Designing a minibinder against a halobacterial nicotinamidase-like amidase

A tryptophan was the most distinctive residue at this site on the target, a nicotinamidase-like amidase from Halobacteria. Its large aromatic side chain belonged to a patch of short helices and loops that also held prolines, serines, a cysteine and many acidic residues.

The target sequence was: MPADTPDVYDRAGLDNEIGYGDSPALIVVDLQQGFTDPSCPLGGDLTAVVERTNALLEAAHDADCPVIVTRVITTHPEAADLGTWVQKIPTLEVLSADSEWVEFDDRLDLRDGDHRLDKRQASAFHETELQSMLSAWGVDTLIVAGCTTSGCVRATAVDGCAHGFRVIVPEESVGDRLEEPHAANLFDIHAKYGDVKPVDEVCEYLHDA

The starting design, a helical minibinder of 67 residues, was: SRLDRLGARIDRYYESYDRWRARVSANPERRELLGPQLDEAKEALDEKRPAHERRMPEEYDRRRAAQ

In silico complex, binder last:
Amino acid sequence: MPADTPDVYDRAGLDNEIGYGDSPALIVVDLQQGFTDPSCPLGGDLTAVVERTNALLEAAHDADCPVIVTRVITTHPEAADLGTWVQKIPTLEVLSADSEWVEFDDRLDLRDGDHRLDKRQASAFHETELQSMLSAWGVDTLIVAGCTTSGCVRATAVDGCAHGFRVIVPEESVGDRLEEPHAANLFDIHAKYGDVKPVDEVCEYLHDA
Amino acid sequence: SRLDRLGARIDRYYESYDRWRARVSANPERRELLGPQLDEAKEALDEKRPAHERRMPEEYDRRRAAQ
């Protein structure tokens, strides 16, 4: 829980922690070349996020915890499958299936058994197989890492909560292009949607699960 | 090698950029909307290329000449 919670938040009951469940999954949101390399049109330098996410991947793999890795991708020549989102962010059209920018960051310690999930909106739940898979696996706890904190991470956390998951966001494994949106969205996630926790604590939970 | 892997990635970035530029250039409204982004992306990619070219200049010259 953040240290300087205002009194108005305490009165409202915000910042209550939902805690960990018994059956976790790790979802790594959009750590693809187009977002993690600052030489890419949509990119920022997310090296530290990738490194901390690898700690989670190792813990999840050691625990046989399901791992899902998402990417944003368009397979339509004019990115029409991204709908209004590409009108809002026209540069999203660079994430075509034939571009290097949809490839996962090769510094990630992925395994063949990790599920690759293509998405076309910010939330990993929106019109994807994610809900069906998590339900079939009996998952009750969704650990959300990746980028960006204010975008696809935020949207996935909100939807994860709405679908009834205990949402956990390991703080060092999420990142953004600017500090202010990053901090604000972690604040909002922790207040209302899930628990923001240190990566090392989440790794310890995964080892015990 | 690490330098070979880096060079191949930079080449694929240029290929991705060229495809993106071609799509944008085919539509006047998108050209106007995305022109500045294309310019910035090219500059960022060119900054990455000169550093890599110092390490493997002959390989990059061969690849670009084949285009």
């Amino acid at each position: 829980m953040p240290a300087d919670t205002p009194d108005v938040y305490d009165r409202a009951g915000l910042d209550n922690e939902i805690g960990y469940g018994d059956s976790p999954a790790l979802i790594v949101v959009d750590l693809q070349q187009g977002f993690t390399d600052p030489s890419c049109p949509l990119g920022g330098d997310l090296t530290a996020v990738v490194e901390r996410t690898n700690a989670l991947l190792e813990a999840a793999h050691d625990a046989d915890c399901p791992v899902i890795v998402t990417r944003v991708i368009t397979t339509h020549p004019e990115a029409a499958d991204l709908g209004t989102w590409v009108q809002k962010i026209p540069t999203l059209e660079v994430l075509s299936a034939d571009s290097e920018w949809v490839e996962f960051d090769d510094r990630l310690d992925l395994r063949d058994g990790d599920h690759r999930l293509d998405k076309r909106q910010a939330s990993a739940f929106h019109e994807t197989e994610l809900q069906s898979m998590l339900s079939a696996w009996g998952v009750d706890t969704l650990i959300v890492a990746g980028c960006t904190t204010s975008g696809c991470v935020r949207a996935t956390a909100v939807d994860g909560c709405a679908h009834g998951f205990r949402v956990i966001v390991p703080e060092e494994s999420v990142g953004d292009r600017l500090e202010e949106p990053h901090a604000a969205n972690l604040f909002d996630i922790h207040a209302k949607y899930g628990d923001v926790k240190p990566v090392d604590e989440v790794c310890e939970y995964l080892h015990d699960a | 090698s690490r330098l070979d892997r880096l060079g191949a990635r930079i080449d694929r970035y240029y290929e991705s950029y060229d495809r993106w530029r071609a799509r944008v250039s085919a539509n006047p409204e998108r050209r106007e909307l995305l022109g500045p982004q294309l310019d910035e992306a090219k500059e960022a990619l060119d900054e990455k290329r000169p550093a890599h070219e110092r390490r493997m200049p002959e390989e990059y010259d061969r690849r670009r000449a084949a285009q």

All structures and binding effects described here were computed, and none was measured. The starting design had no reliable predicted placement on the target. In each trial, a script made one or more mutations in the parent sequence, meaning the best design up to that point.

Trial 1 combined R12F and R19E in the binder's first helix, and the pair was predicted to impair binding. One arginine became aromatic and the other acidic. Neither design could be placed with confidence, so contacts could not explain the difference, and the starting design remained the parent sequence.

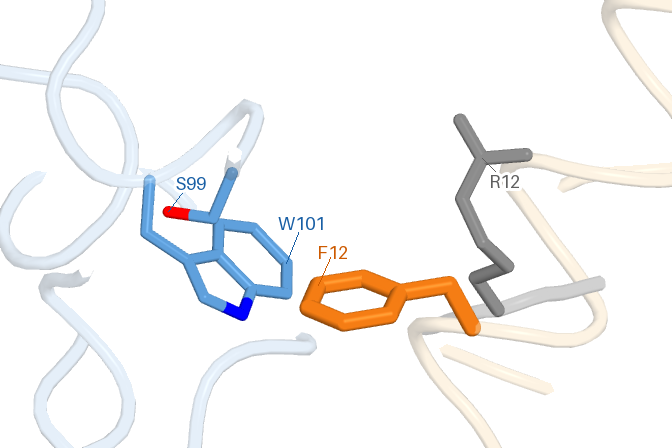
R12F near target Ser99 and Trp101, with the old binder laid onto the new pose, the old side chain in gray, the new one in orange and target residues in blue. The close-ups each come from a single predicted structure, whose polar contacts are dashed; some don't hold up in repeat predictions, and the text doesn't count them.

In trial 2, A41M in the second helix was predicted to improve binding greatly. With alanine there had been no dependable complex, whereas binder Met41 rested against target Cys40, Pro41 and Trp101. Methionine is long, flexible and nonpolar, so it probably reached a hydrophobic patch that alanine's methyl group could not, giving the binder an anchor. This variant became the parent sequence.

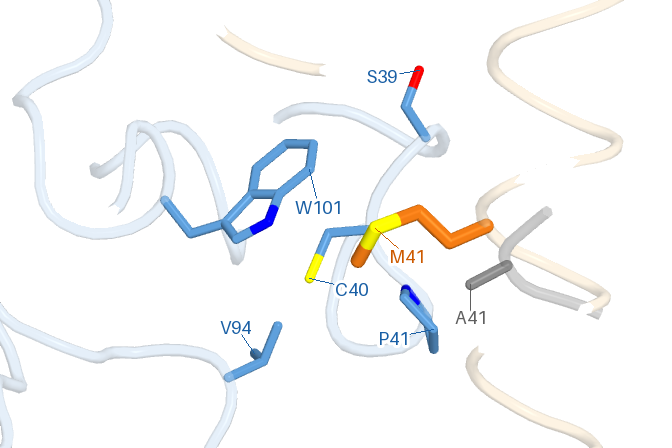
A41M with target Ser39, Cys40, Pro41, Val94 and Trp101.

Q37D, also in the second helix, was predicted to be very harmful in trial 3. Binder Gln37 had lain against target Pro41 and Thr91, and the shorter aspartate kept only Thr91. Elsewhere, binder Trp20 picked up target Pro41 and binder Leu34 picked up target Thr91, while binder Tyr13 lost target Ser39. Reduced reach and a new negative charge facing an acidic surface were both plausible causes. The mutation was dropped.

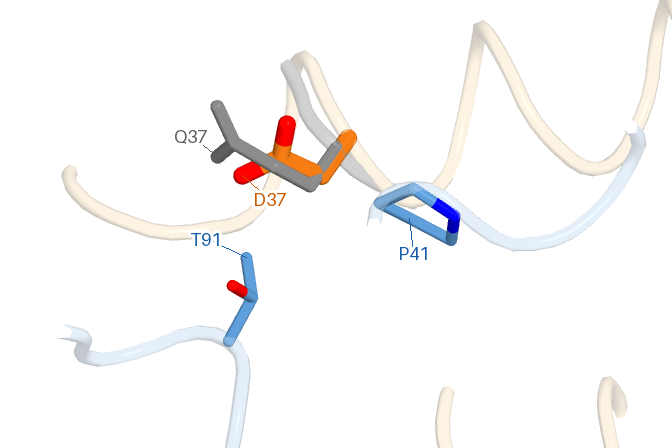
Q37D beside target Pro41 and Thr91.

Trial 4 made S16A in the first helix, which was predicted to impair binding severely. Binder Ser16 had touched target Ser99 and Trp101 and formed a hydrogen bond to the backbone of Glu100. With alanine, the binder had no reliable placement. Since alanine is serine without the hydroxyl, that hydrogen bond was the likeliest loss, and serine stayed.

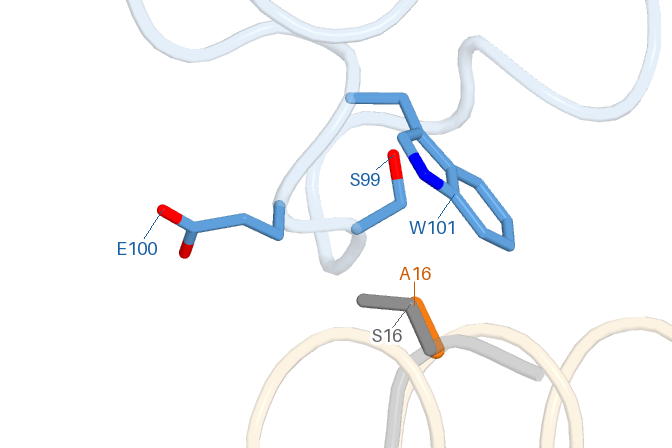
S16A with target Ser99, Glu100 and Trp101.

For trial 5 the mutation was R9N, predicted to be strongly harmful. Binder Arg9, in the first helix, had formed a salt bridge with target Asp106, and the variant gave no trustworthy complex. Asparagine is short and neutral, so it presumably lacked the reach and charge that suited this acidic edge of the site. The parent sequence was kept.

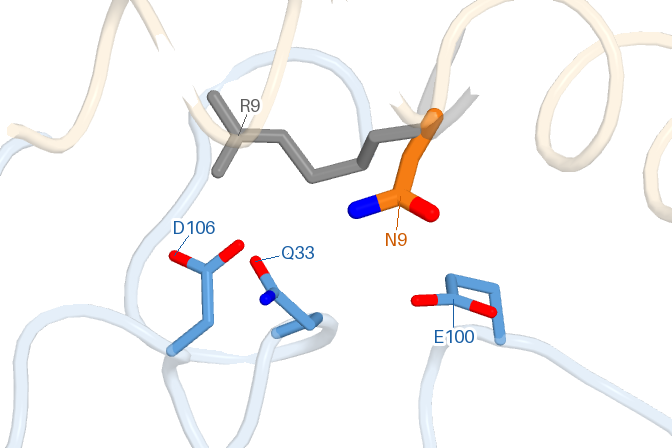
R9N laid onto the earlier design's pose, with target Gln33, Glu100 and Asp106.

Trial 6 paired R30D with L33V in the second helix, and together they were predicted to impair binding sharply. Binder Arg30 had leaned on target Glu78 and formed a salt bridge with Glu93, while binder Leu33 had covered target Pro90. The variant's position was uncertain, and it was discarded. Aspartate might have been repelled by the glutamates, or valine might have fallen short of the proline, but the trial could not separate these effects.

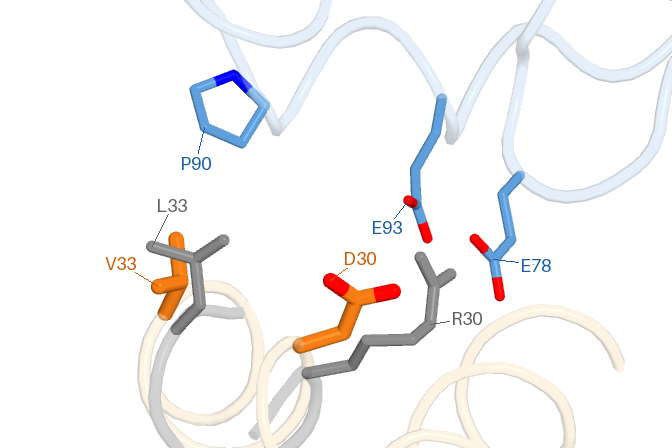
R30D and L33V laid onto the earlier design's pose, with target Glu78, Pro90 and Glu93.

R23Q and R30K, made together in trial 7, were predicted to be very harmful. In the first helix, binder Arg23 had offered a hydrogen bond to target Ser96 and a salt bridge to Asp98. Glutamine removed that charge. Lysine at binder position 30 preserved the charge that had faced target Glu78 and Glu93, but lacked arginine's broad guanidinium group. No convincing complex emerged, either mutation could have been responsible, and neither was kept.

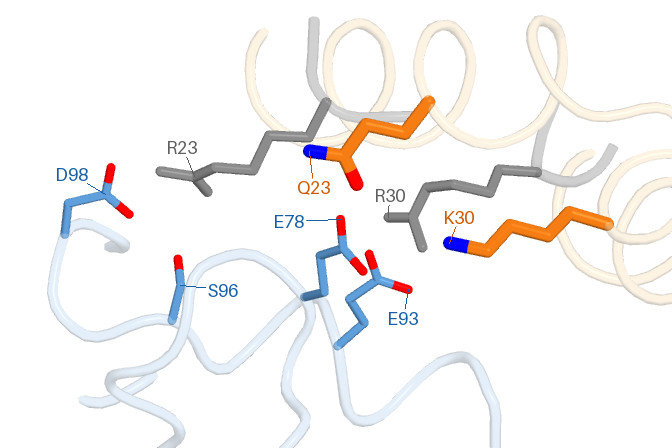
R30K and R23Q with target Glu78, Glu93, Ser96 and Asp98.

Trial 8 tested R23M alone, and it was predicted to impair binding heavily. Methionine is long, but it cannot reproduce arginine's polar bonds to target Ser96 and Asp98, and the binder lost its defined position. This suggested that those bonds mattered, at least in this particular parent sequence, which stayed unchanged.

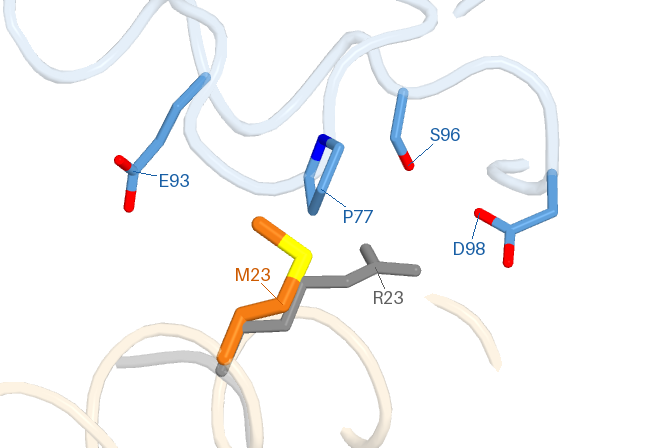
R23M with target Pro77, Glu93, Ser96 and Asp98.

In trial 9, the first-helix pair R12N and R19Y was predicted to be highly harmful. Binder Arg12 had lain along target Glu100 in a salt bridge. Binder Arg19 had done the same with target Asp98 and had also hydrogen-bonded to its backbone. Both replacements were neutral, and the variant could not be placed reliably. Lost charge pairing was a reasonable explanation, although the share of each mutation was unknown. Both were dropped.

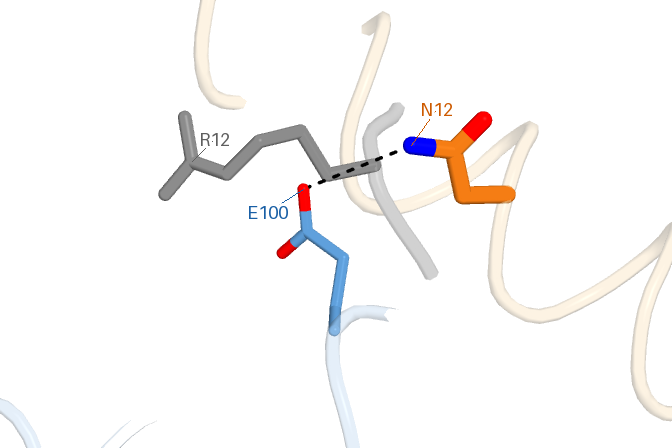
R12N beside target Glu100.

Trial 10 introduced L45V in the second helix, a mutation predicted to impair binding greatly. Binder Leu45 had only grazed target Ser39, yet the valine variant had no dependable placement. So slight a contact did not explain the result. Valine branches close to the backbone and suits helices less well than leucine, so the cost may have been in the binder's own structure. Leucine stayed.

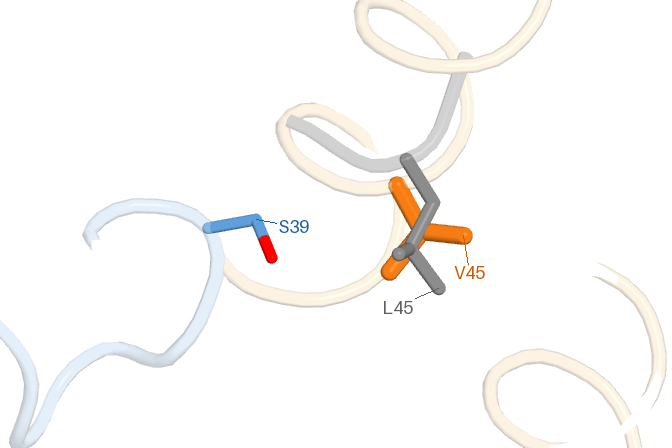
L45V beside target Ser39.

The combination of R9L and L34Y in trial 11 was predicted to be very harmful. Leucine could not replace the salt bridge from binder Arg9 to target Asp106. In the second helix, binder Leu34 had fitted against target Pro90 and Glu93, where a bulkier tyrosine might have been crowded. With no reliable complex and no separate test of either mutation, the cause remained open, and the pair was rejected.

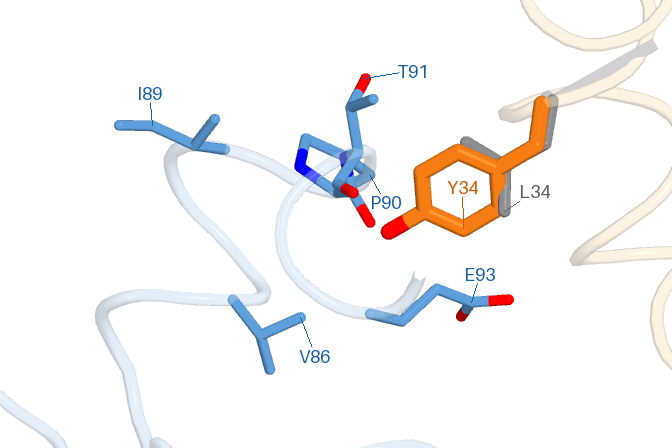
L34Y laid onto the earlier design's pose, with target Val86, Ile89, Pro90, Thr91 and Glu93.

R30Y was predicted to impair binding severely in trial 12. It put a neutral ring where binder Arg30 had met target Glu78 and Glu93, and the binder's placement became uncertain. Because this position changed alone, the trial gave more direct evidence that arginine suited these glutamates, probably through both its charge and its shape. Arginine was retained.

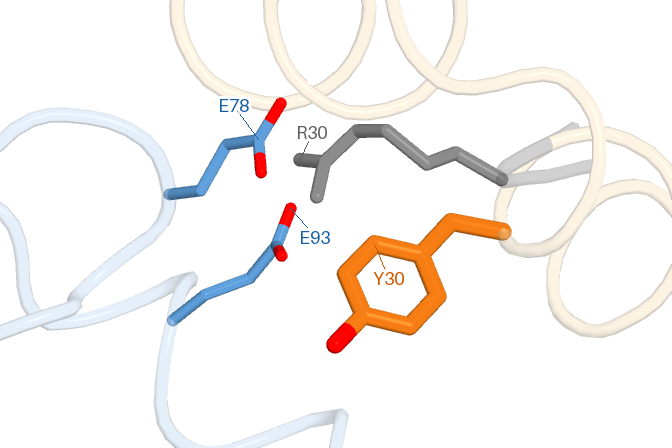
R30Y laid onto the earlier design's pose, with target Glu78 and Glu93.

Trial 13 took R19Y by itself, and it was predicted to be strongly harmful. Binder Arg19 had held both the side chain and the backbone of target Asp98, whereas tyrosine gave no well-defined complex, plausibly because it cannot form a salt bridge. R19Y could therefore have accounted for trial 9 on its own, leaving the effect of R12N unknown. The parent sequence stood.

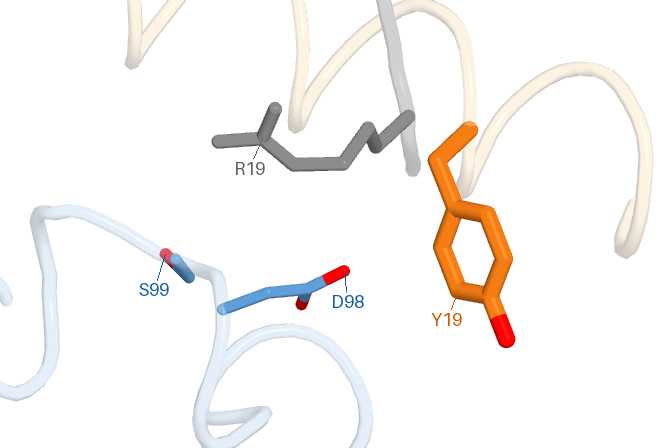
R19Y with target Asp98 and Ser99.

In trial 14, Y13Q in the first helix was predicted to be helpful. Binder Tyr13 had hydrogen-bonded to target Gln33 and Asp37 and pressed against Asp37, Ser39, Glu100 and Trp101. Glutamine kept the hydrogen bonds and the packing against Glu100 and Trp101, giving up the rest. Target Ser39 now gained firmer contact with binder Leu45 and a hydrogen bond from binder Lys48, while binder Ser16 lost touch with target Trp101. The slimmer side chain may have let the second helix settle closer to the target loop while still doing tyrosine's polar job. Y13Q joined A41M in the parent sequence.

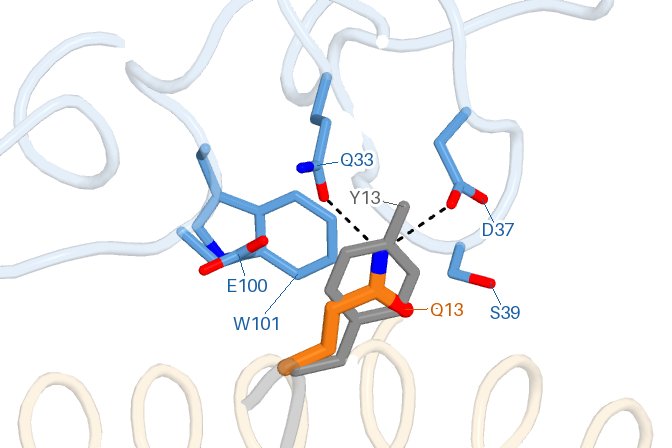
Y13Q with target Gln33, Asp37, Ser39, Glu100 and Trp101.

Trial 15 combined R23M with E40D, and the pair was predicted to be harmless, with no clear gain. Binder Met23 gave up arginine's bonds to target Ser96 and Asp98. In the second helix, binder Glu40 had only brushed target Pro41, and aspartate made no lasting contact. Binder Arg9 gained contact with target Glu100, and binder Gln37 lost target Thr91. The contrast with trial 8 suggested that the need for binder Arg23 depended on context. Perhaps Y13Q had made the interface more tolerant, or perhaps E40D compensated. The pair was not carried forward.

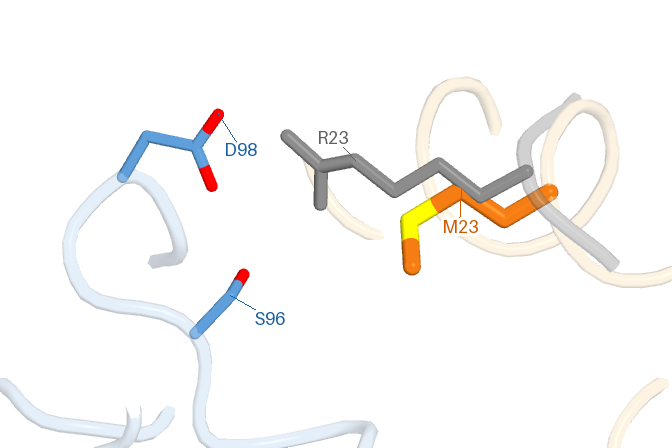
R23M with target Ser96 and Asp98.

L45P, in trial 16, was predicted to impair binding drastically. Binder Leu45 by then sat against target Ser39, and with proline no credible placement remained. Proline lacks the backbone hydrogen that a helix uses for bonding, so it probably distorted the second helix. As with valine, a poorer helix former had fared badly here, and leucine was kept.

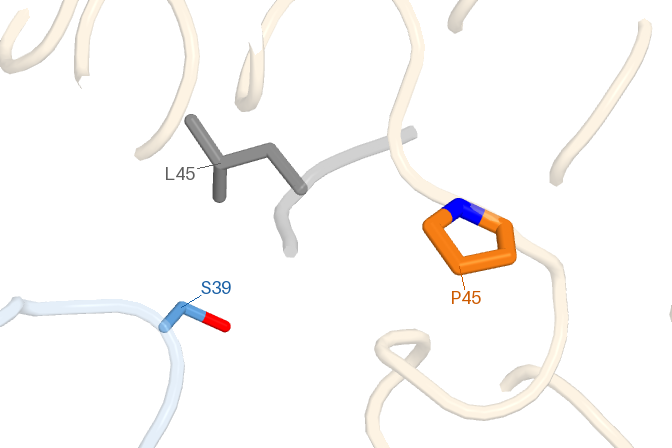
L45P laid onto the earlier design's pose, beside target Ser39.

Trial 17 brought R9K and P50A together, and they were predicted to improve binding. In the current parent sequence, binder Arg9 simply rested against target Gln33. Lysine kept that contact and made the salt bridge to target Asp106 that arginine had made in an earlier design. Binder position 50 had no persistent target contact before or after, though replacing proline with alanine could have steadied the second helix. Neither mutation could be credited alone, and both entered the parent sequence.

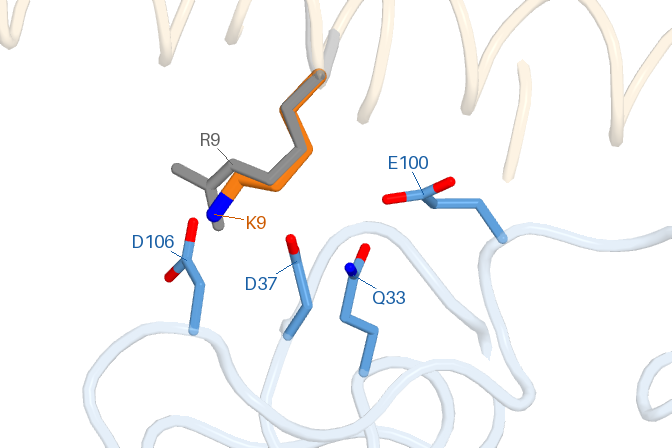
R9K with target Gln33, Asp37, Glu100 and Asp106.

In trial 18, A44R in the second helix was predicted to leave binding about unchanged. Arginine preserved alanine's contact with target Ser39 and added a hydrogen bond to the backbone of target Pro38, while binder Lys9 lost its contact with target Gln33. That loss, or the cost of ordering a long side chain, may have offset the new bond. Alanine stayed.

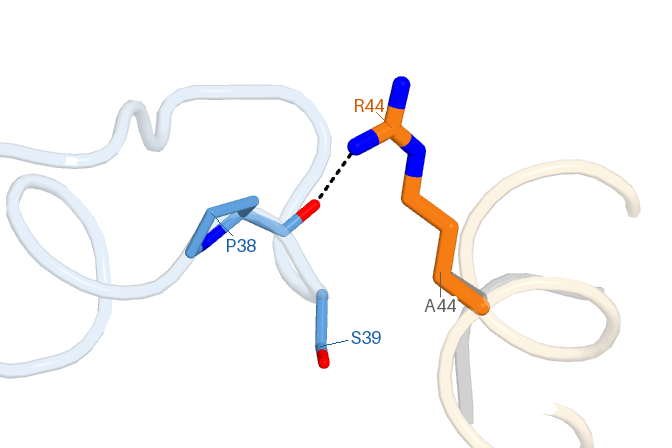
A44R with target Pro38 and Ser39.

The best design overall came from trial 17 and carried R9K, Y13Q, A41M and P50A. It was predicted to bind far better than the starting design, with a confidently modelled interface.

Its sequence was: SRLDRLGAKIDRQYESYDRWRARVSANPERRELLGPQLDEMKEALDEKRAAHERRMPEEYDRRRAAQ

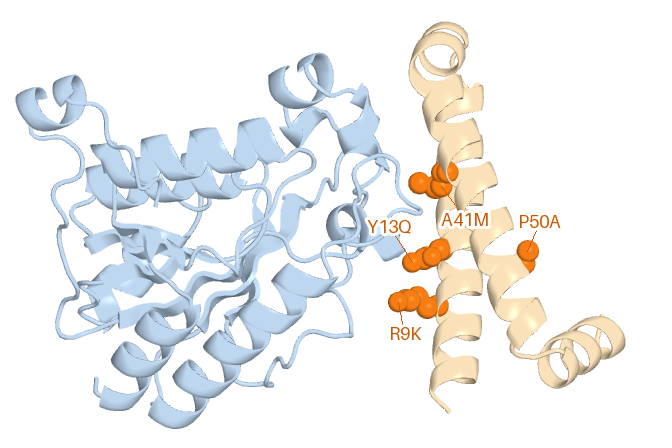
The whole final complex, with the target in pale blue, the binder in pale orange and the side chains that differ from the start as orange spheres.

Taken together, the predictions favored a nonpolar anchor surrounded by polar and positively charged side chains. The anchor was binder Met41, against target Cys40, Pro41 and Trp101. Nearby, they favored a small hydroxyl at binder position 16 for the backbone of target Glu100, glutamine over tyrosine at position 13 for target Gln33 and Asp37, and glutamine over aspartate at position 37 for target Pro41. Binder Trp20, Leu33 and Leu34 covered the target helix bearing Pro90, Glu93 and Val94, although none of these binder positions was tested alone.

The target's acidic residues were best matched by long, positive side chains. The clearest cases were binder Arg19 for target Asp98 and binder Arg30 for target Glu78 and Glu93, along with lysine or arginine at binder position 9 near target Asp106. Binder Arg12 and Lys48 paired with target Glu100 and Asp37, respectively, but had no isolated test, and the value of binder Arg23 depended on the surrounding sequence. Binder position 44 accepted either alanine or arginine. The predictions argued against neutral residues at binder positions 9, 19 and 30, an aspartate at 37, loss of the hydroxyl at 16, and poor helix formers in place of Leu45.